# Substitutions in a nanobody against a prolyl 4-hydroxylase domain protein

The target is a prolyl 4-hydroxylase alpha subunit domain-containing protein from leotiomyceta.

Target sequence: MFGYHRPASTDLHVQIFSQDPFIAYIDNFVSHDEIDHLLKLSKGRYKTSMVYPGDKSHIDNSQRVSESAVLPRDETVIRIEERALAFQGWRGNSTYMQPMKTQRYGVNGFYNFHYDWDSLVEKGNRVTTYMVYLVADCTGGGTNFPRLPRPNDTRWCNIIFCDDDEYDGVTFKPRVGTAVFWENIHSNGSFHRGVRHASLPVKSGQKIGLNIWGWDKDWRPPMKLQD

Starting nanobody, numbered sequentially rather than by an antibody scheme: EVQLVESGGGLVQAGESLRLSCAASGSTSGIVNMGWYRQPPGKQREGVAAIFDNGVTLYAESVKGRFAISKANAKNTVYLQMNSLRPEDTAVYYCKVLKGRNAYWGQGTQVTVSS

Structure prediction before any mutation:
């Protein structure tokens, strides 16, 4: 009986796509066992996802169609949080991780173009983002960054859609266990407009992602954004 | 298992330089990045710099332009060159390695910068 073990594929594999803004594609960021746990932990916690225009949160189907589940910090969630903190080790004050969210997208689910940086927050902000793909049994559903230049060589085509005629910029392929990591700031600490992004519509199947947001400095959850 | 040993700390005057070293031993395959954290007196540990296996470096804003992280050709030793030191750089400096999905930490080395 042949084993189905894939040697050497269990380590993190990092491809640094961009240095400004800093963007990395991280294979094997979470294991199958961790994915199964996060999906089980999310069950029964999903609510219609909100948008955050200005100082309010609300449901707006013209901008976002998905469901979100806020995860409690159990042993598995803490382990993944510590892994993210270790990966982004140059950002020590980013030790304040927002409660993790899973996001579930069915057919026609999407999140329109936005920033994770919130210009109305006075102290601290989301300085790092992980978009981790837990389920990617879908067509469509890529993560698009319209302001990033599309590279003119094919070495990146294993992680981005190189023949995309529909969307400007760069679209990362969703792949189970993989994270797209980016900094929401320039190296000088200022807000990076190049990381405007969207979760593109799911054309068939479903996608479930995990968002990990790292906050700089004195993070306090907004009362309106507790979901 | 990876074990990390820092060295090179000490007492210096503001404006001077120090070079920290961190030697990694044990099972060193699968290293994703190596870096430095520091813990100033009475404050939480904060990140300083990281270097990825492909040589890409990242820095905290407070040290950018003054500190330089590098690694030896064998990729088992990481260095932090600290130039133009300031009293606010006073801290215990820790080496950190991310290997696979796990982080490993050194015991720390004291850096004290007098005015």

All structures and binding effects described here are computed predictions, not measurements.

1. Binder L98, in CDR3, rests against target A86 and F87. Would L98A be worth keeping? Prediction: No, binding is expected to decline sharply. The mutant has no reliable bound pose, probably because alanine is too short to cover this hydrophobic spot on the target helix.

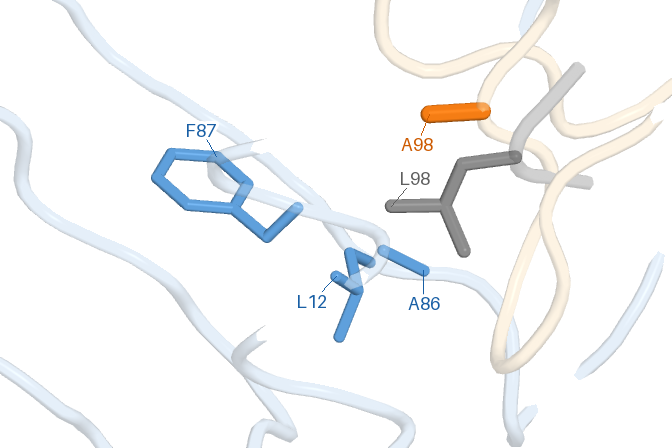
L98A beside target L12, A86 and F87, with the old side chain gray, the new one orange and target residues blue. The close-ups each come from a single predicted structure, whose polar contacts are dashed; the text goes by what most predictions agree on, which may be fewer bonds.

2. Binder F52, in CDR2, sits among target V14, I16, F22, F87 and W90. R101, in CDR3, touches target L12, S31 and R83 and hydrogen-bonds to the N28 backbone. What do F52T and R101Y together do to affinity? Prediction: They greatly reduce modelled affinity. No convincing complex emerges. Losing the ring from the hydrophobic patch is a plausible cause, but either substitution could be responsible.

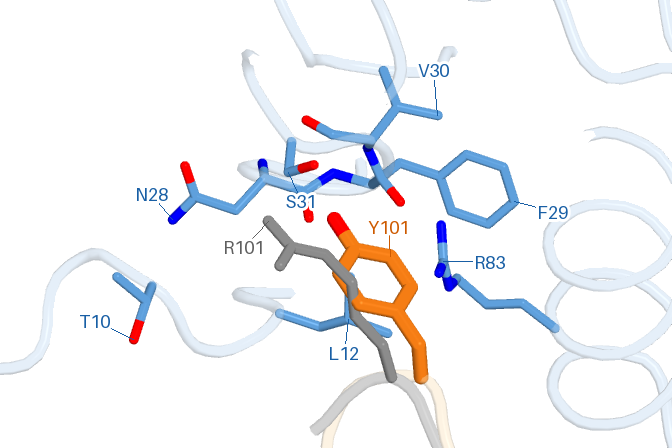
R101Y, overlaid on the earlier design's pose, near target L12, N28, S31 and R83.

3. Binder L58, in CDR2, lies against target F22 and W90. Does L58R affect binding? Prediction: It seems to: computed binding improves, and this mutant becomes the incumbent, the design on which further substitutions are made. Arginine keeps both aromatic contacts and adds a salt bridge to target E183, the likely source of the gain.

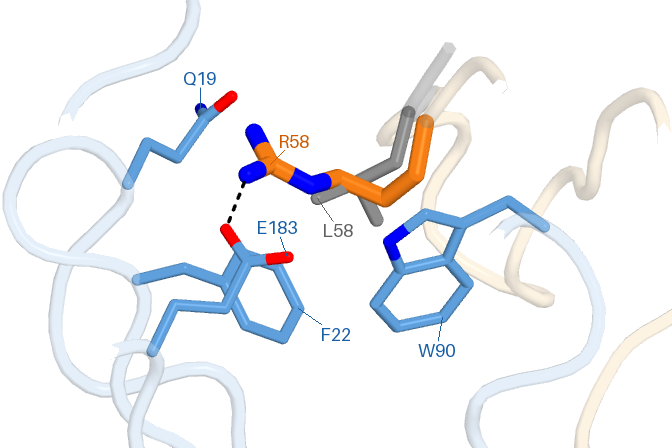
L58R with target Q19, F22, W90 and E183.

4. Binder F52 occupies the hydrophobic patch, while G100, in CDR3, only grazes target L12. How do F52Y and G100R affect complex formation? Prediction: It is predicted to be disfavoured. Y52 hydrogen-bonds to the target F87 backbone, and R100 forms a salt bridge with target D11. These gains do not explain the decline; burying a hydroxyl may be costly, but neither substitution is isolated.

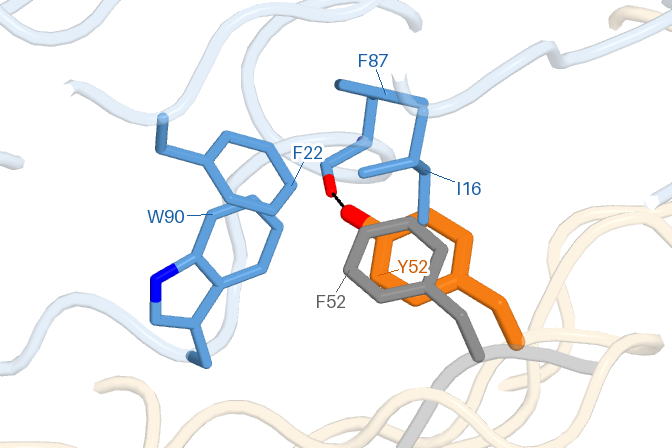
F52Y among target I16, F22, F87 and W90.

5. The incumbent's L98 meets target A86 and F87. Would L98Y be worth adopting? Prediction: No, modelled binding declines. Tyrosine keeps both contacts and reaches target L12, but other contacts shift, and binder N33 loses its hydrogen bond to the target F87 backbone. The larger ring may crowd a site that leucine fits.

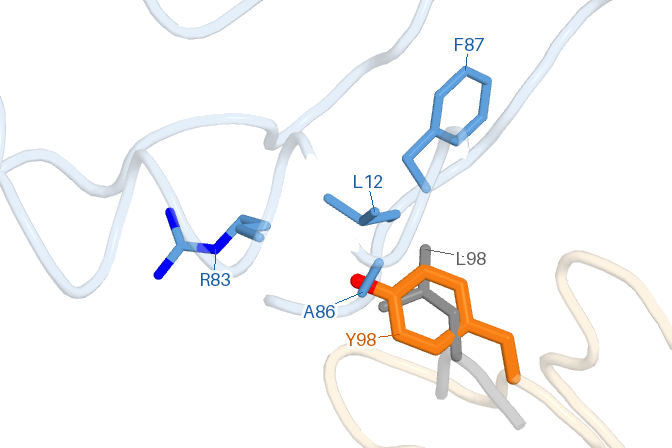
L98Y beside target L12, R83, A86 and F87.

6. Binder N33, in CDR1, hydrogen-bonds to the backbone of target F87, a residue that binder L98 also touches. What does combining N33D with L98Y do to affinity? Prediction: It reduces expected affinity steeply. No dependable pose is found. L98Y alone is less damaging, so aspartate appears to add a penalty.

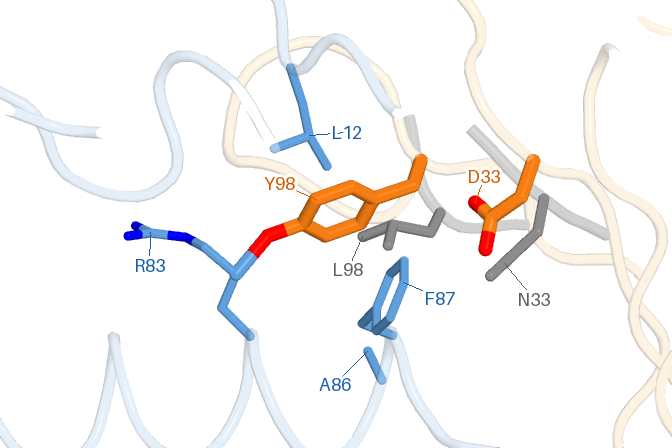
L98Y and N33D with target L12, R83, A86 and F87.

7. Binder R58 lies against target F22 and W90 and pairs with E183. Does R58F change how well the nanobody binds? Prediction: It seems to: computed binding weakens greatly. Phenylalanine keeps the aromatic contacts but cannot form the salt bridge, suggesting that packing alone does not replace the charge pair.

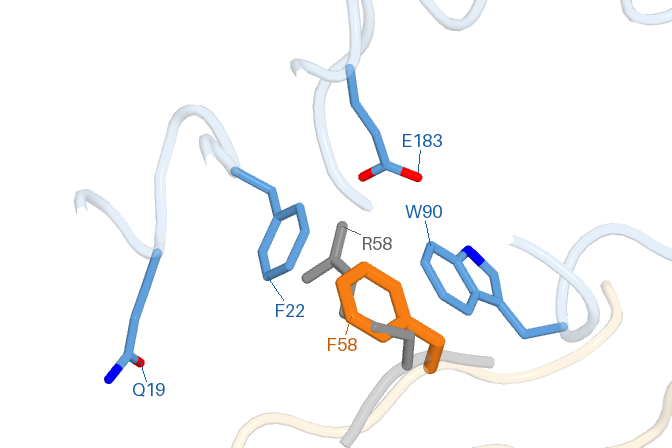
R58F with target Q19, F22, W90 and E183.

8. Binder N33 hydrogen-bonds to the target F87 backbone. What does N33D alone do to complex formation? Prediction: It is expected to be disfavoured. Aspartate only brushes F87, and binder V32 and L98 lose contacts with the same helix. A carboxylate cannot donate a hydrogen bond and is probably unwelcome near the helix's backbone carbonyls.

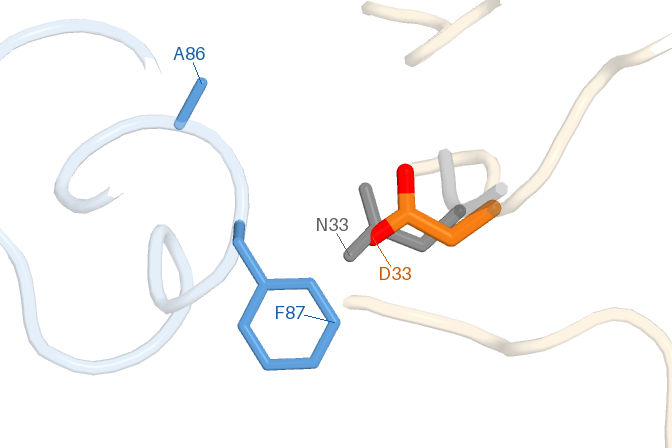
N33D beside target A86 and F87.

9. Binder N33 bonds to the target F87 backbone, and binder G100 scarcely reaches target L12. Would N33L with G100N be worth keeping? Prediction: Yes, modelled binding improves, and both join R58 in the new incumbent. L33 trades the hydrogen bond for packing against target F87, while N100 hydrogen-bonds to target D11 and the L12 backbone. Either substitution, or both, may supply the gain.

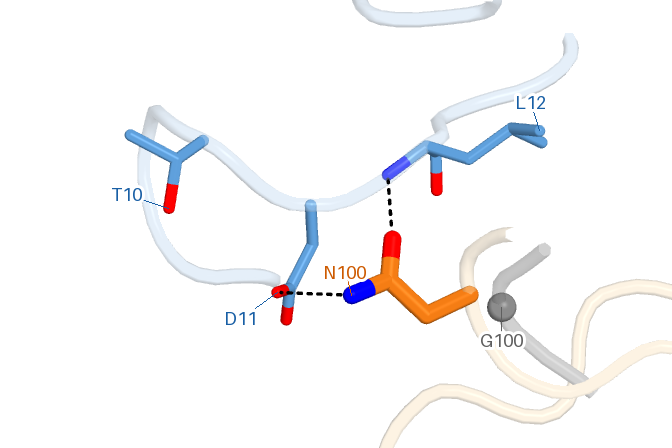
G100N beside target T10, D11 and L12.

10. Binder L33 now touches target F87, part of the patch around binder F52. What do L33K and F52Y do to affinity? Prediction: They reduce computed affinity. K33 hydrogen-bonds to the target A86 and F87 backbones, but Y52 loses contact with target V14 and W90, and binder A60 and K96 lose hydrogen bonds. The added polar groups may unsettle this hydrophobic region, though their separate effects are unknown.

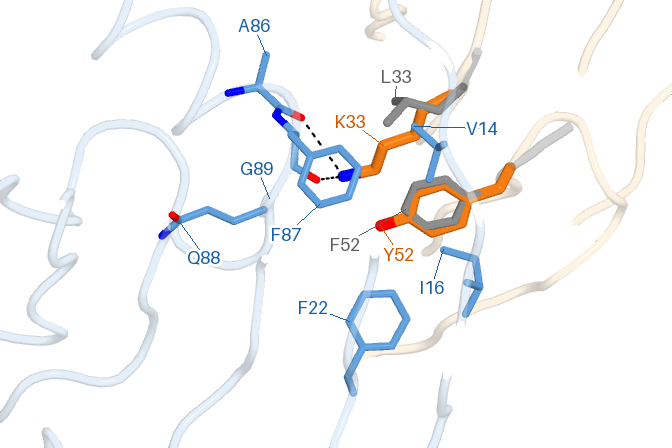
F52Y and L33K with target V14, I16, F22, A86 and F87.

11. Binder M34, in CDR1, contacts target F2, which I51, in CDR2, just skims. Do M34V and I51R affect binding? Prediction: They don't appear to; modelled binding is about level, and the incumbent stays. Neither new residue holds a steady target contact, suggesting that these contacts with F2 contribute little.

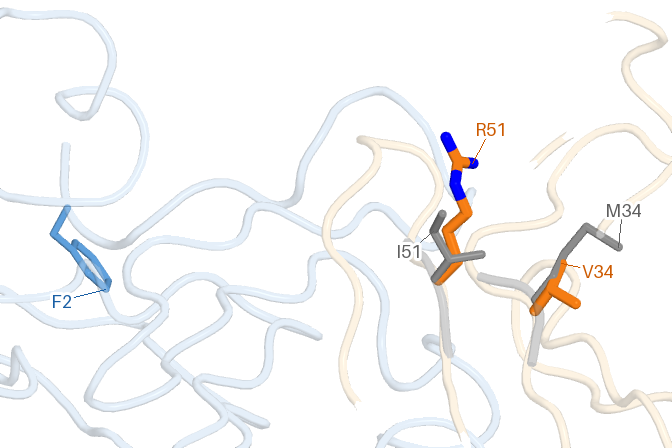
M34V and I51R near target F2.

12. Binder D53, in CDR2, touches target F2 and hydrogen-bonds to its backbone. How does D53N affect complex formation? Prediction: It is predicted to be essentially unaffected, and the substitution is not kept. N53 makes no lasting contact, so the lost bond seems dispensable, perhaps because the target's N-terminus is flexible.

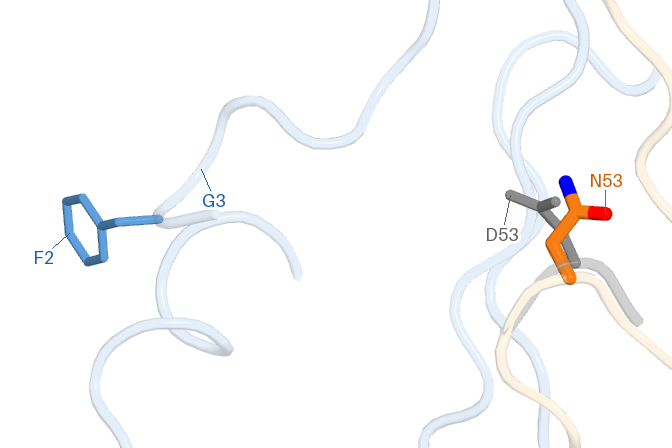
D53N near target F2 and G3.

13. Binder R58 spans target F22, W90 and E183. Would R58H be worth adopting? Prediction: No, expected binding falls sharply. Histidine still meets both rings, but the salt bridge disappears, probably because this side chain is shorter and mostly uncharged.

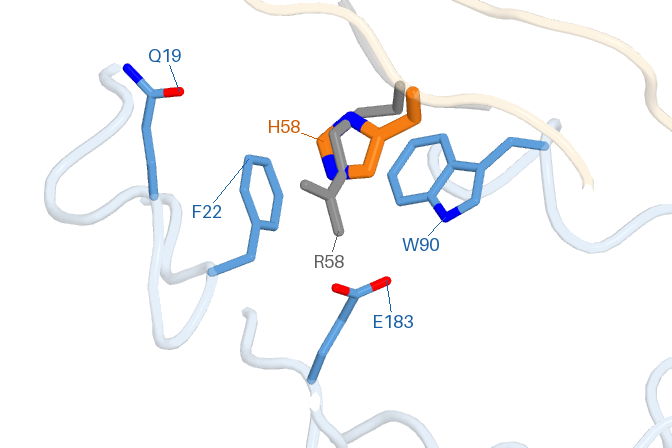
R58H with target Q19, F22, W90 and E183.

14. Binder F52 nestles among target V14, I16, F22, F87 and W90. What does F52S do to affinity? Prediction: It greatly reduces computed affinity. Small, polar serine makes no stable contact with the patch. As a lone substitution, it points to burial of the phenyl ring as a major support for the interface.

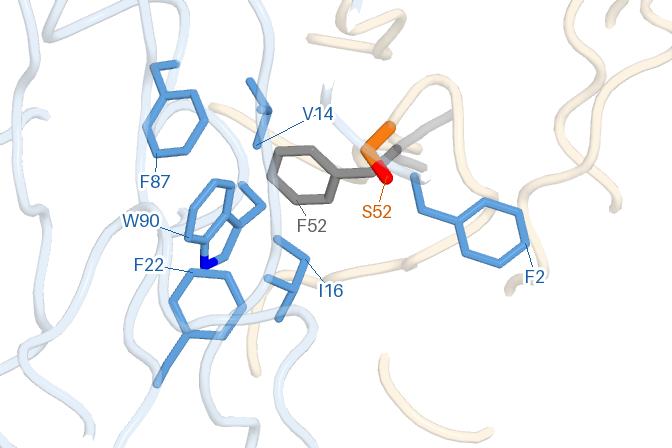
F52S with target V14, I16, F22, F87 and W90.

15. Binder N54, in CDR2, grazes target I16. Binder R101 lies along target L12, F29, V30, S31 and R83 and hydrogen-bonds to the T10 and N28 backbones. Do N54S and R101G affect binding? Prediction: They seem to: modelled binding weakens. S54 still grazes I16, whereas G101 keeps only a backbone hydrogen bond to R83, and binder N100 loses some contacts. Removing arginine is the likelier cause, although it is not tested alone.

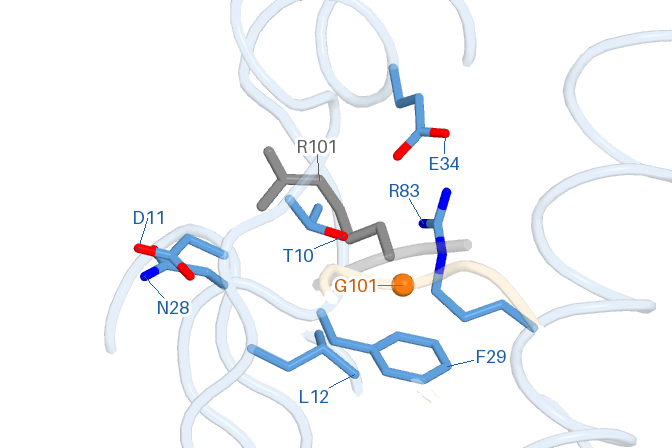
R101G with target T10, L12, N28, F29 and R83.

16. Binder D53 still touches target F2 and bonds to its backbone. What does D53V do to complex formation? Prediction: It is expected to change little, and the incumbent stays. Valine has no steady target contact. Like asparagine, it suggests that this position matters little.

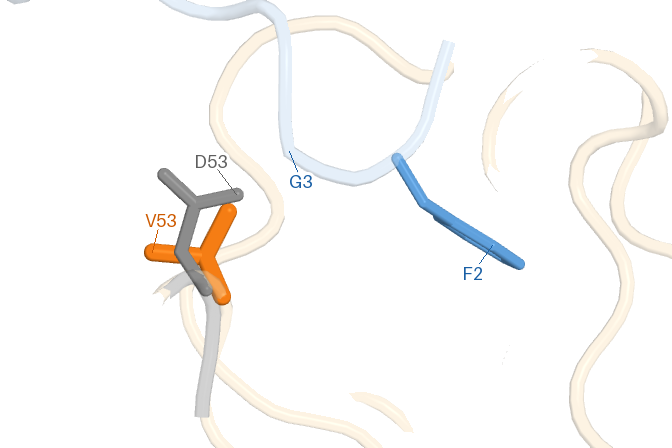
D53V near target F2 and G3.

17. Binder I31, in CDR1, leans on target F2. Would I31F be worth keeping? Prediction: Not especially; computed binding barely changes, and the mutant is set aside. The new ring finds no lasting partner, again suggesting that contact with F2 is optional.

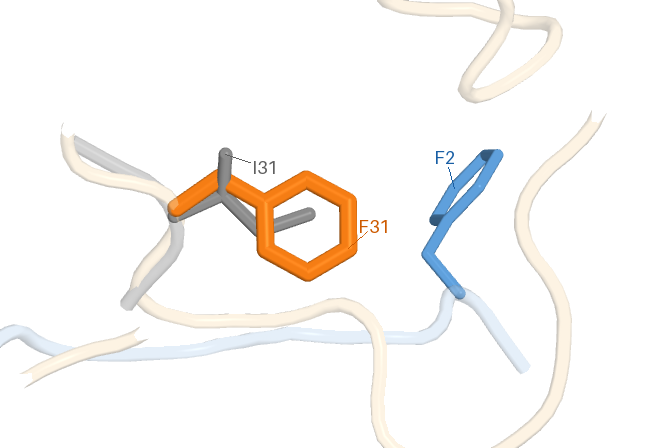
I31F near target F2.

The best design overall is mutant 9, which carries N33L, L58R and G100N. It is predicted to bind far better than the starting nanobody, with a confidently modelled interface.

Final sequence: EVQLVESGGGLVQAGESLRLSCAASGSTSGIVLMGWYRQPPGKQREGVAAIFDNGVTRYAESVKGRFAISKANAKNTVYLQMNSLRPEDTAVYYCKVLKNRNAYWGQGTQVTVSS

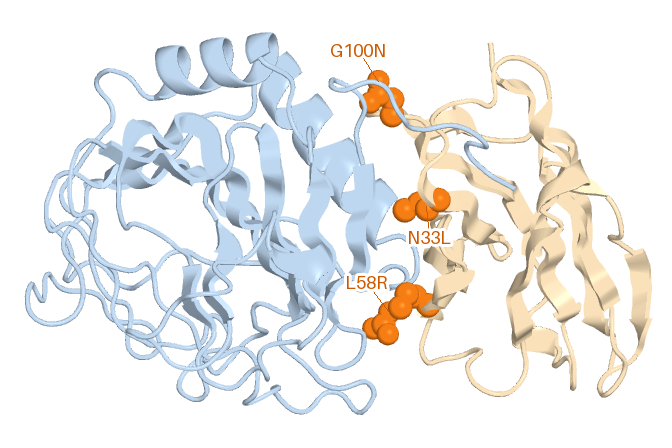
The final complex, with the target pale blue, the binder pale orange and the side chains introduced by N33L, L58R and G100N as orange spheres.

Against this target, the predictions favor a hydrophobic centre with well-placed polar contacts around it. Binder position 52 is best served by phenylalanine, which fills the patch formed by target V14, I16, F22, F87 and W90. Position 58 favors arginine, which both lies against target F22 and W90 and pairs with E183. At 98, leucine suits the helix around target F87 better than either alanine or tyrosine.

The predictions also favor binder L33 against target F87 and binder N100 beside target D11 and L12, although the evidence covers only the pair. Binder R101 appears worth retaining for its packing and its hydrogen bonds to the target backbone, despite the nearby positive charge of target R83.

They disfavor small polar residues at binder position 52, loss of the salt bridge at 58, and aspartate at 33. Both mutants containing Y52 also fare worse, so an extra hydrogen bond is no guarantee of a gain. The contacts that binder positions 31, 34, 51 and 53 make with target F2 are predicted to matter little.